User: I have a minibinder designed against a bacterial CHP02436-containing protein. How does it sit?

Target: MSENLDYNEKYRLRTKRFAVAIILFYSKHCKQTEELRVIGKQLLRSGTSVAANFRAVTRGRSHAERFSKMCIVVEEIDETQFWLELIEEADMLDKSTFGDIKKETDELVKIFSASKANMKK

Starting design: GKDDDDKELLKEILEDLADILADLLEDVIEEDDDEDGEEVKEIAKAAFEAFLEFLRDGADDDDDVLDKFIKAVKAMIKVV

A model of the two together, with the target as the first chain:
Amino acid sequence: MSENLDYNEKYRLRTKRFAVAIILFYSKHCKQTEELRVIGKQLLRSGTSVAANFRAVTRGRSHAERFSKMCIVVEEIDETQFWLELIEEADMLDKSTFGDIKKETDELVKIFSASKANMKK
Amino acid sequence: GKDDDDKELLKEILEDLADILADLLEDVIEEDDDEDGEEVKEIAKAAFEAFLEFLRDGADDDDDVLDKFIKAVKAMIKVV
């Protein structure tokens, strides 16, 4: 019943929903051109990896293990942000196609960067 | 090489998708043991078995396998 348990469950669910949104975004929008398929697969990998690695944070057996996995989570959400920015800045998709996924990515970058900073090793 | 990089990318994607499916299955087991929960468990099991069969066989067409796996994920999500 600690803050870590509430935090872990909240972001396990949130990152799972984020991964689903990434999967749906790829499926619906990233098969239109060859450049979108290439970049979209990178986006798919990094975006789903956020959820997969946060799940590993919640299952870590030591502070060092949990911190190591949180570092990966931050790296993957940063990379996801990069791929989405690339798609937008190169005008590969209309701005309206992103819906909320860019905003959610930006928020998760801030959240997990702060979480990593708060996890002293 | 490039072919090795493409194969490694697909493997990483499928491993992450498998972890997401496993997490969805755990949620179903915890929340629901009525008839809807049994259907979701069967769908999740089928998706997991298809994924494992793909890893065992090595896909000839990376996009086709990925599409099949995404379709299985979509089906499981709709039940949950």

Advisor: It lays its first and third helices against a largely helical surface. Binder Ile13, Leu17, Ile20, Leu66 and Ile70 cover a hydrophobic patch that includes target Ala19, Ile23, Tyr26 and Leu44. Around it, acidic binder residues pair with the target's lysines and arginines. All structures and binding effects here are computed, not measured, and may be mistaken.

User: What happens with Ile20Met, Ala22Val, Asp23Glu and Leu24Pro?

Advisor: This variant is predicted to bind more weakly than the start, and has no reliable pose. Binder Leu24 rests against target Lys16, and a proline there probably disrupts the first helix, though the other substitutions may contribute.

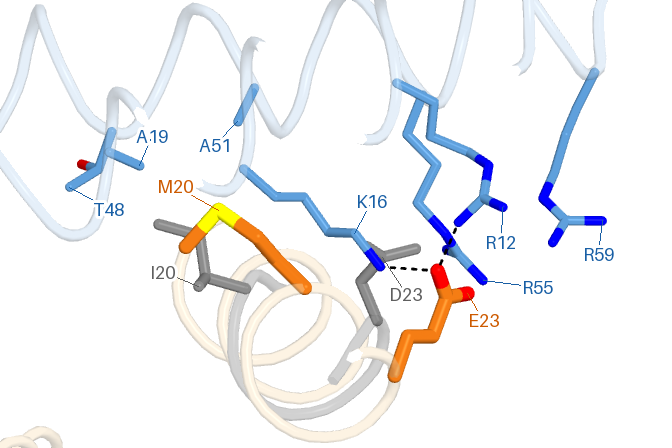
Ile20Met and Asp23Glu near target Lys16, Ala19 and Arg55, with old side chains gray, new ones orange and target residues blue. Only one of the repeated predictions is pictured each time, with dashes for its possible hydrogen bonds; the text goes by what most predictions agree on, which may be fewer bonds.

User: And Asp63Pro alone?

Advisor: Again, the model has it binding more weakly, with no dependable placement. Binder Asp63 forms salt bridges from the third helix to target Arg37 and Lys41. Proline lacks the charge and restricts the backbone, either of which could matter.

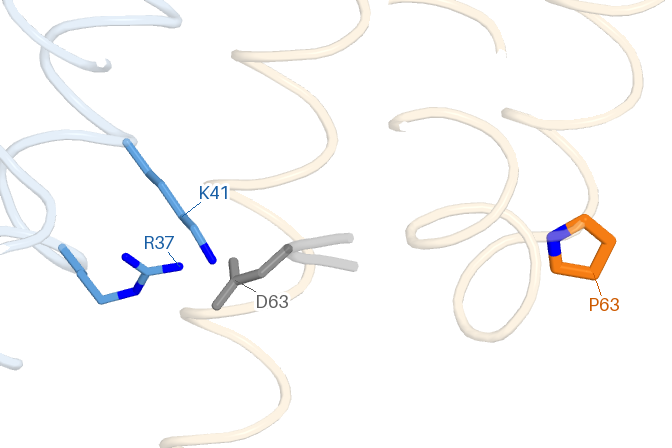
Asp63Pro laid onto the earlier pose, beside target Arg37 and Lys41.

User: What about Glu12Gln, Asp19Ala, Ile20Thr and Ala22Ser?

Advisor: That combination is expected to bind more weakly, and its pose is uncertain. It removes the charge pairing binder Glu12 with target Arg45 and puts a polar group where binder Ile20 meets target Ala19. The effects cannot be separated.

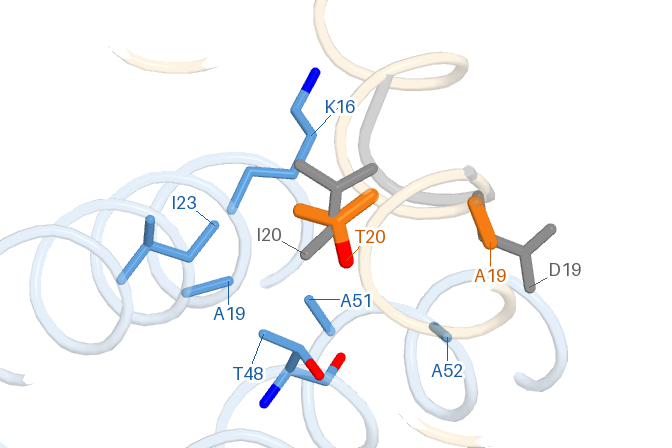
Ile20Thr and Asp19Ala near target Ala19, Thr48 and Ala52.

User: How does Glu26Lys fare?

Advisor: It is predicted to bind more weakly. Binder Glu26 pairs with target Arg55 and Arg59, so lysine plausibly turns attraction into repulsion, though there is no trustworthy pose to show it.

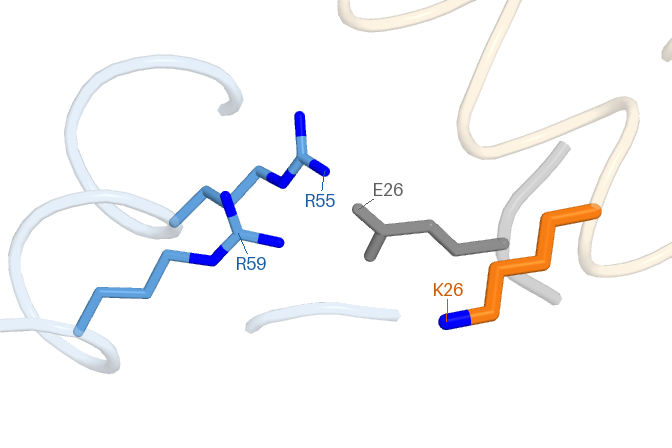
Glu26Lys beside target Arg55 and Arg59.

User: What do Ala22Gln, Asp27Gln, Asp67Tyr and Ile70Leu do?

Advisor: They yield a variant computed to bind more weakly, without a settled pose. Binder Asp27 pairs with target Arg12 and Lys16, and binder Asp67 with target Lys31, so removing those charges may be costly. The start remains the running best.

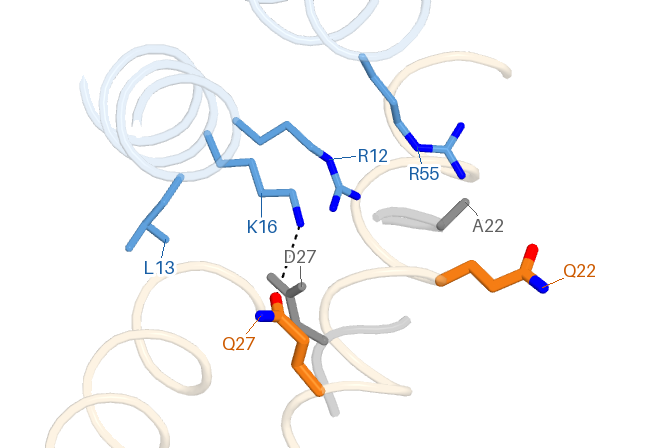
Asp27Gln and Ala22Gln near target Arg12, Lys16 and Arg55.

User: And Glu12Asp?

Advisor: This variant is predicted to bind far more tightly and becomes the running best. The shorter side chain still lies against target Arg45 but loses the salt bridge. Elsewhere, binder Asp16 gains a hydrogen bond to target Thr48, while binder Val73 and Ile77 reach target Ile23 and Leu24, respectively. The local contact does not explain the gain; perhaps shortening lets both helices seat better.

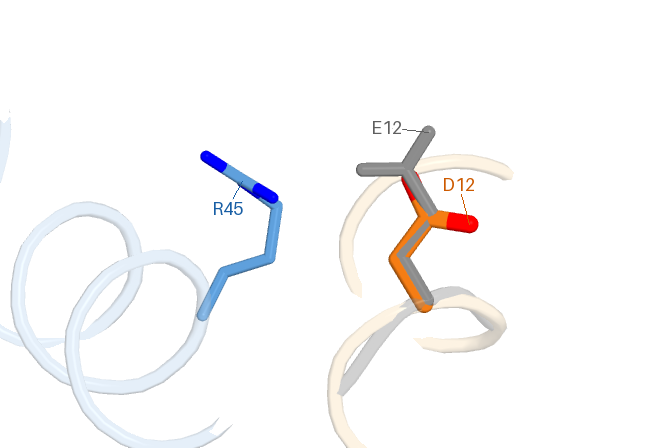
Glu12Asp beside target Arg45.

User: From there, what about Asp12Ile, Leu17Val, Asp63Glu and Lys74Gln?

Advisor: Predicted binding is about the same, so none is kept. Binder Ile12 still meets target Arg45, and binder Val17 touches target Thr48 as well as Ile23. Binder positions 63 and 74 lose steady contact, but the pose shifts, bringing binder Glu53 to target Lys31 and binder Phe54 to target Tyr26 and Leu44. Gains and losses may cancel.

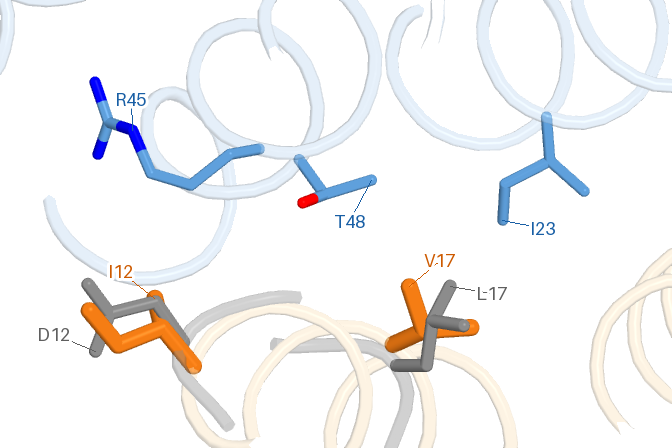
Leu17Val and Asp12Ile near target Ile23, Arg45 and Thr48.

User: What comes of Asp16Asn, Asp23Met, Glu31Asn and Ile77Ala?

Advisor: The result is modelled to bind more tightly, and all four carry forward. Binder Asn16 keeps hydrogen bonds to target Thr48 and Ser49 and adds one to the target's Arg45 backbone, plausibly because its amide can donate where aspartate cannot. Binder Met23 lies along target Lys16 and Arg55 without the former salt bridges. Binder Asn31 stays off the interface, Ala77 gives up most of its predecessor's packing, and binder Leu24 now reaches target Val20. No single substitution can take the credit.

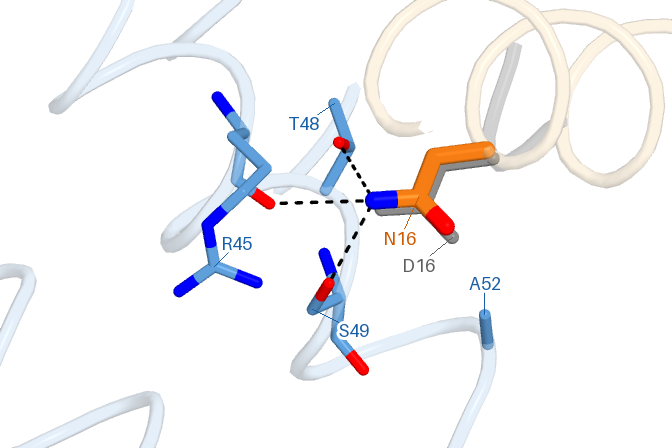
Asp16Asn among target Arg45, Thr48, Ser49 and Ala52.

User: How about Leu9Lys, Ile13Thr, Asn16Gln and Leu24Val?

Advisor: This variant is predicted to bind far more weakly than the running best and cannot be placed reliably. Binder Leu9 and Ile13 nestle around target Arg45, so a positive charge and a small polar residue probably suit that spot poorly.

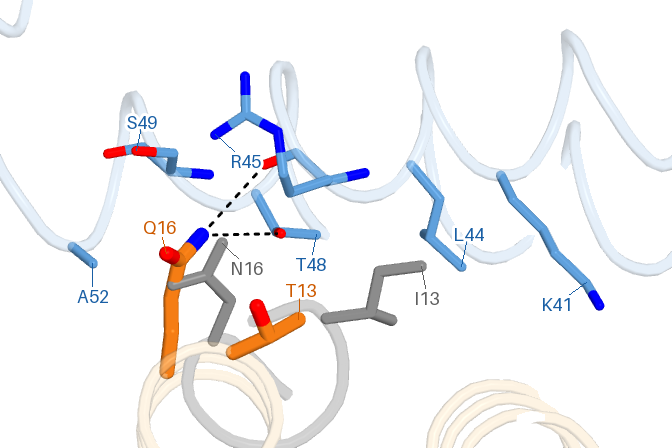
Asn16Gln and Ile13Thr near target Leu44, Arg45 and Thr48.

User: And Lys2Pro, Met23Glu, Leu24Ile and Lys74Ile?

Advisor: The prediction is that it binds more weakly. Binder Glu23 gains salt bridges to target Arg12 and Arg55, while binder Pro2 makes no lasting contact. However, binder position 24 loses target Val20, position 74 its hydrogen bond to target Ser27, and binder Val73 its contact with target Ile23. Those losses may outweigh the gains.

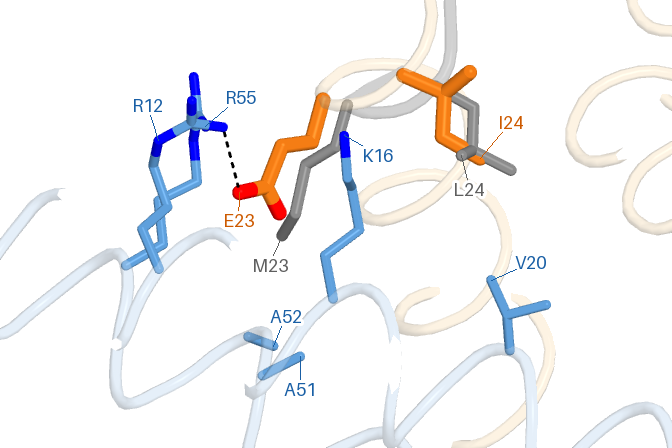
Met23Glu and Leu24Ile near target Arg12, Lys16, Val20 and Arg55.

User: What follows from Leu9Phe, Ile13Ala, Ile20Val and Ala77Met?

Advisor: That variant is expected to bind far more weakly. At binder position 13, alanine keeps target Arg45 but no longer reaches target Lys41 or Leu44. Although binder Phe9 picks up that lysine, the pose shifts, breaking binder Asp63's salt bridges and parting binder Leu66 from target Tyr26. Lost bulk at position 13 is a plausible, unproven cause.

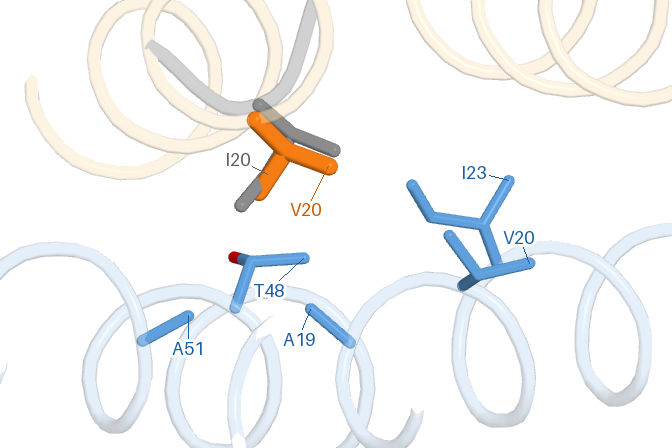
Ile20Val near target Ala19, Ile23 and Thr48.

User: What about Ile13Asn, Asn16Ala, Ile20Phe and Lys74Ser?

Advisor: It is computed to bind far more weakly, with no credible pose. Binder position 13 turns polar beside target Leu44, and binder Ala16 has no side-chain group to bond with target Thr48 or Ser49. Phenylalanine may also crowd target Ala19.

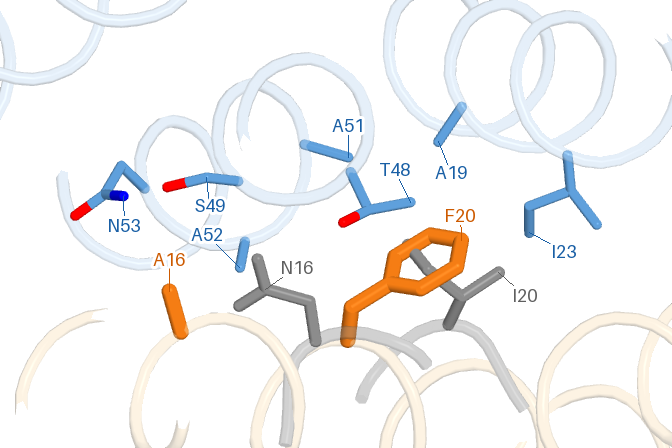
Ile20Phe and Asn16Ala near target Ala19, Thr48 and Ser49.

User: And Met23Lys, Leu24Phe, Ile70Trp and Lys74Tyr?

Advisor: Here too the variant is predicted to bind far more weakly, and its placement is unresolved. Binder Lys23 would face positively charged target Lys16 and Arg55, and the aromatic rings may not fit where slimmer side chains sit.

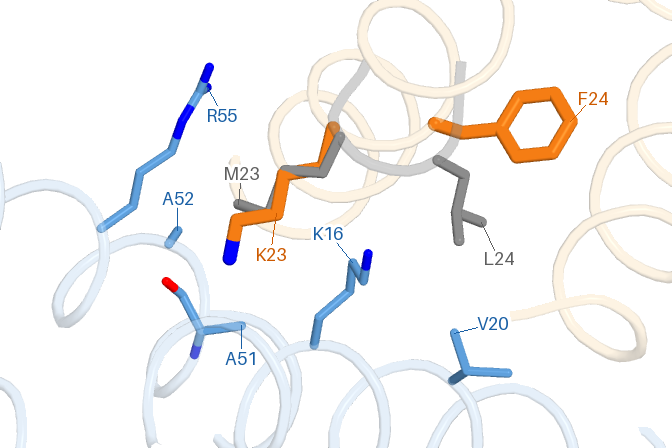
Leu24Phe and Met23Lys laid onto the earlier pose, near target Lys16, Val20 and Arg55.

User: What does Ile70Val do alone?

Advisor: It makes the design bind more weakly in the model. Binder Ile70 touches target Ile23 and Tyr26; valine keeps the former but trades the tyrosine for target Ser27. Reaching the aromatic ring appears to matter.

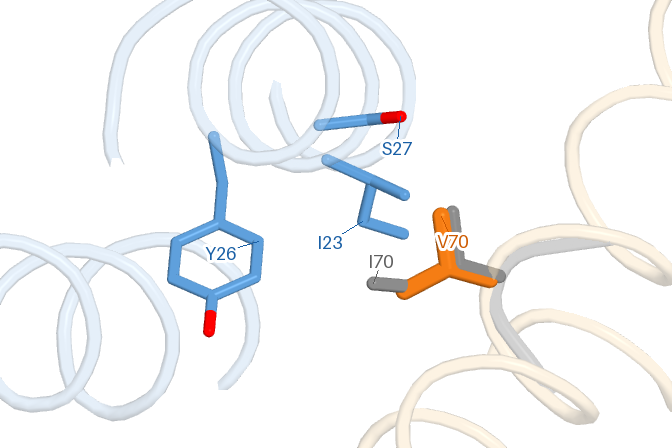
Ile70Val beside target Ile23, Tyr26 and Ser27.

User: How do Ile13Trp, Met23Asp, Asp63Glu and Val73Leu fare?

Advisor: With these, the design is predicted to bind far more weakly, and no clear pose emerges. Larger residues may overfill the spaces where binder Ile13 meets target Leu44 and binder Val73 meets target Val20 and Ile23.

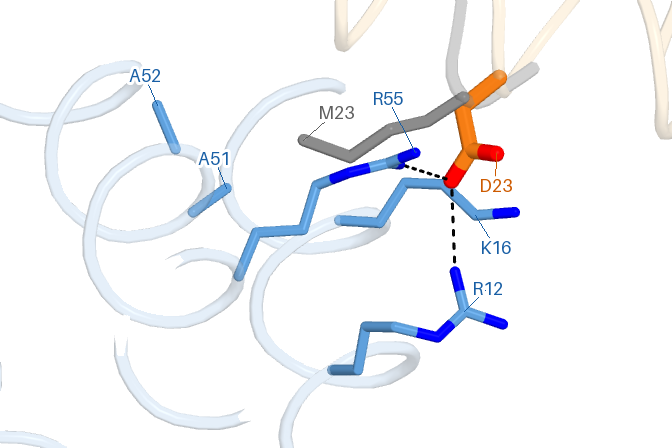
Met23Asp near target Arg12, Lys16 and Arg55.

User: And Ile20Val by itself?

Advisor: Modelled binding is essentially unchanged, so the running best keeps isoleucine. Valine only grazes target Ala19 and nearby residues, while binder Met23 gains contact with target Ala51. This suggests that the earlier large loss involving Ile20Val depends on its companion substitutions.

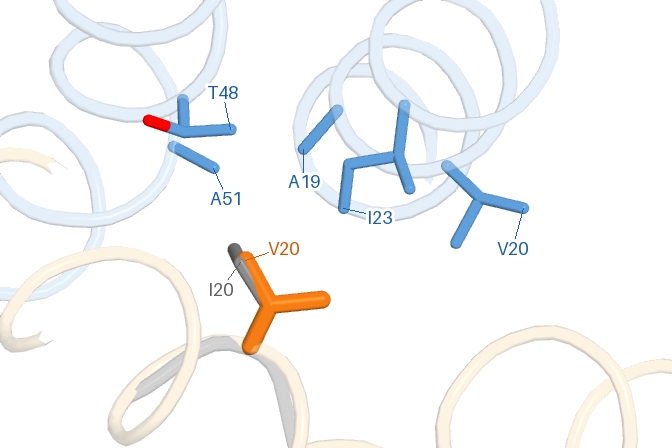
Ile20Val among target Ala19, Val20, Ile23 and Thr48.

User: What about Met76Ala?

Advisor: It is predicted to bind more tightly and becomes the running best. Neither side chain at this position in the binder's third helix steadily touches the target, so the contacts do not explain the gain.

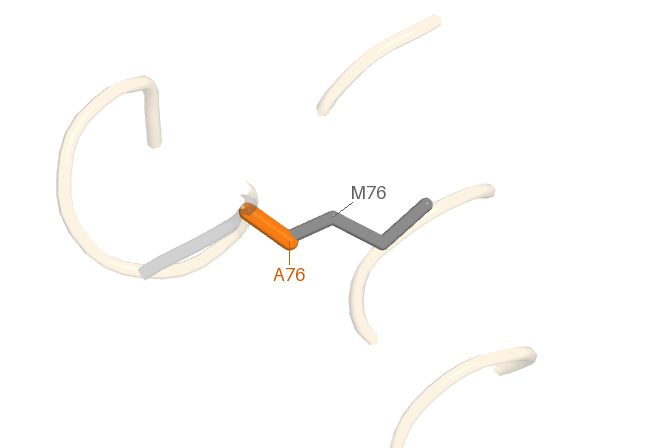
Met76Ala, with no target residue close enough to draw.

User: Which design is best overall, and what does this target want?

Advisor: The best carries Glu12Asp, Asp16Asn, Asp23Met, Glu31Asn, Met76Ala and Ile77Ala. It is predicted to bind far more tightly than the start, with a confidently modelled interface.

Final design: GKDDDDKELLKDILENLADILAMLLEDVIENDDDEDGEEVKEIAKAAFEAFLEFLRDGADDDDDVLDKFIKAVKAAAKVV

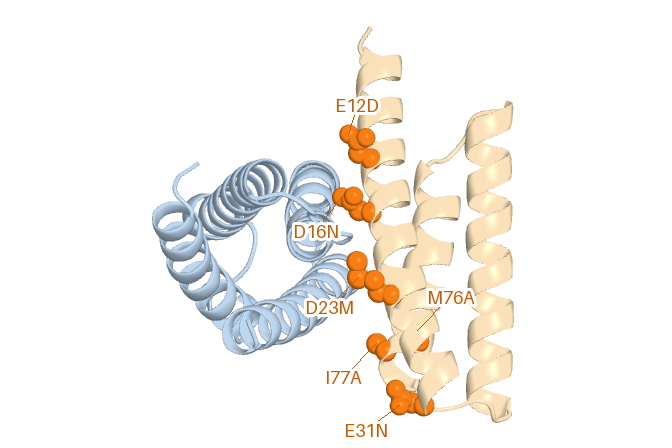
The final complex, with the target pale blue, the binder pale orange and side chains that differ from the start as orange spheres.

The predictions favor medium-sized aliphatic residues at the core: binder Leu9 and Ile13 around target Arg45, and binder Leu17, Ile20, Leu24, Leu66, Ile70 and Val73 across target Ala19, Val20, Ile23, Tyr26 and Leu44. Valine is tolerated at binder position 20 but costly at 70.

They also favor aspartate over glutamate at binder position 12, and alanine over methionine at 76. Binder Asn16, bonding to target Thr48 and Ser49, and binder Met23, along target Lys16 and Arg55, are supported only as part of a group. At the rim, acidic binder residues 26, 27, 63 and 67 complement the target's positive charges.

The predictions argue against prolines in the binder's contact regions, positive charge facing target Arg55 and, judging from combined substitutions, tiny, polar or bulky replacements for binder Ile13.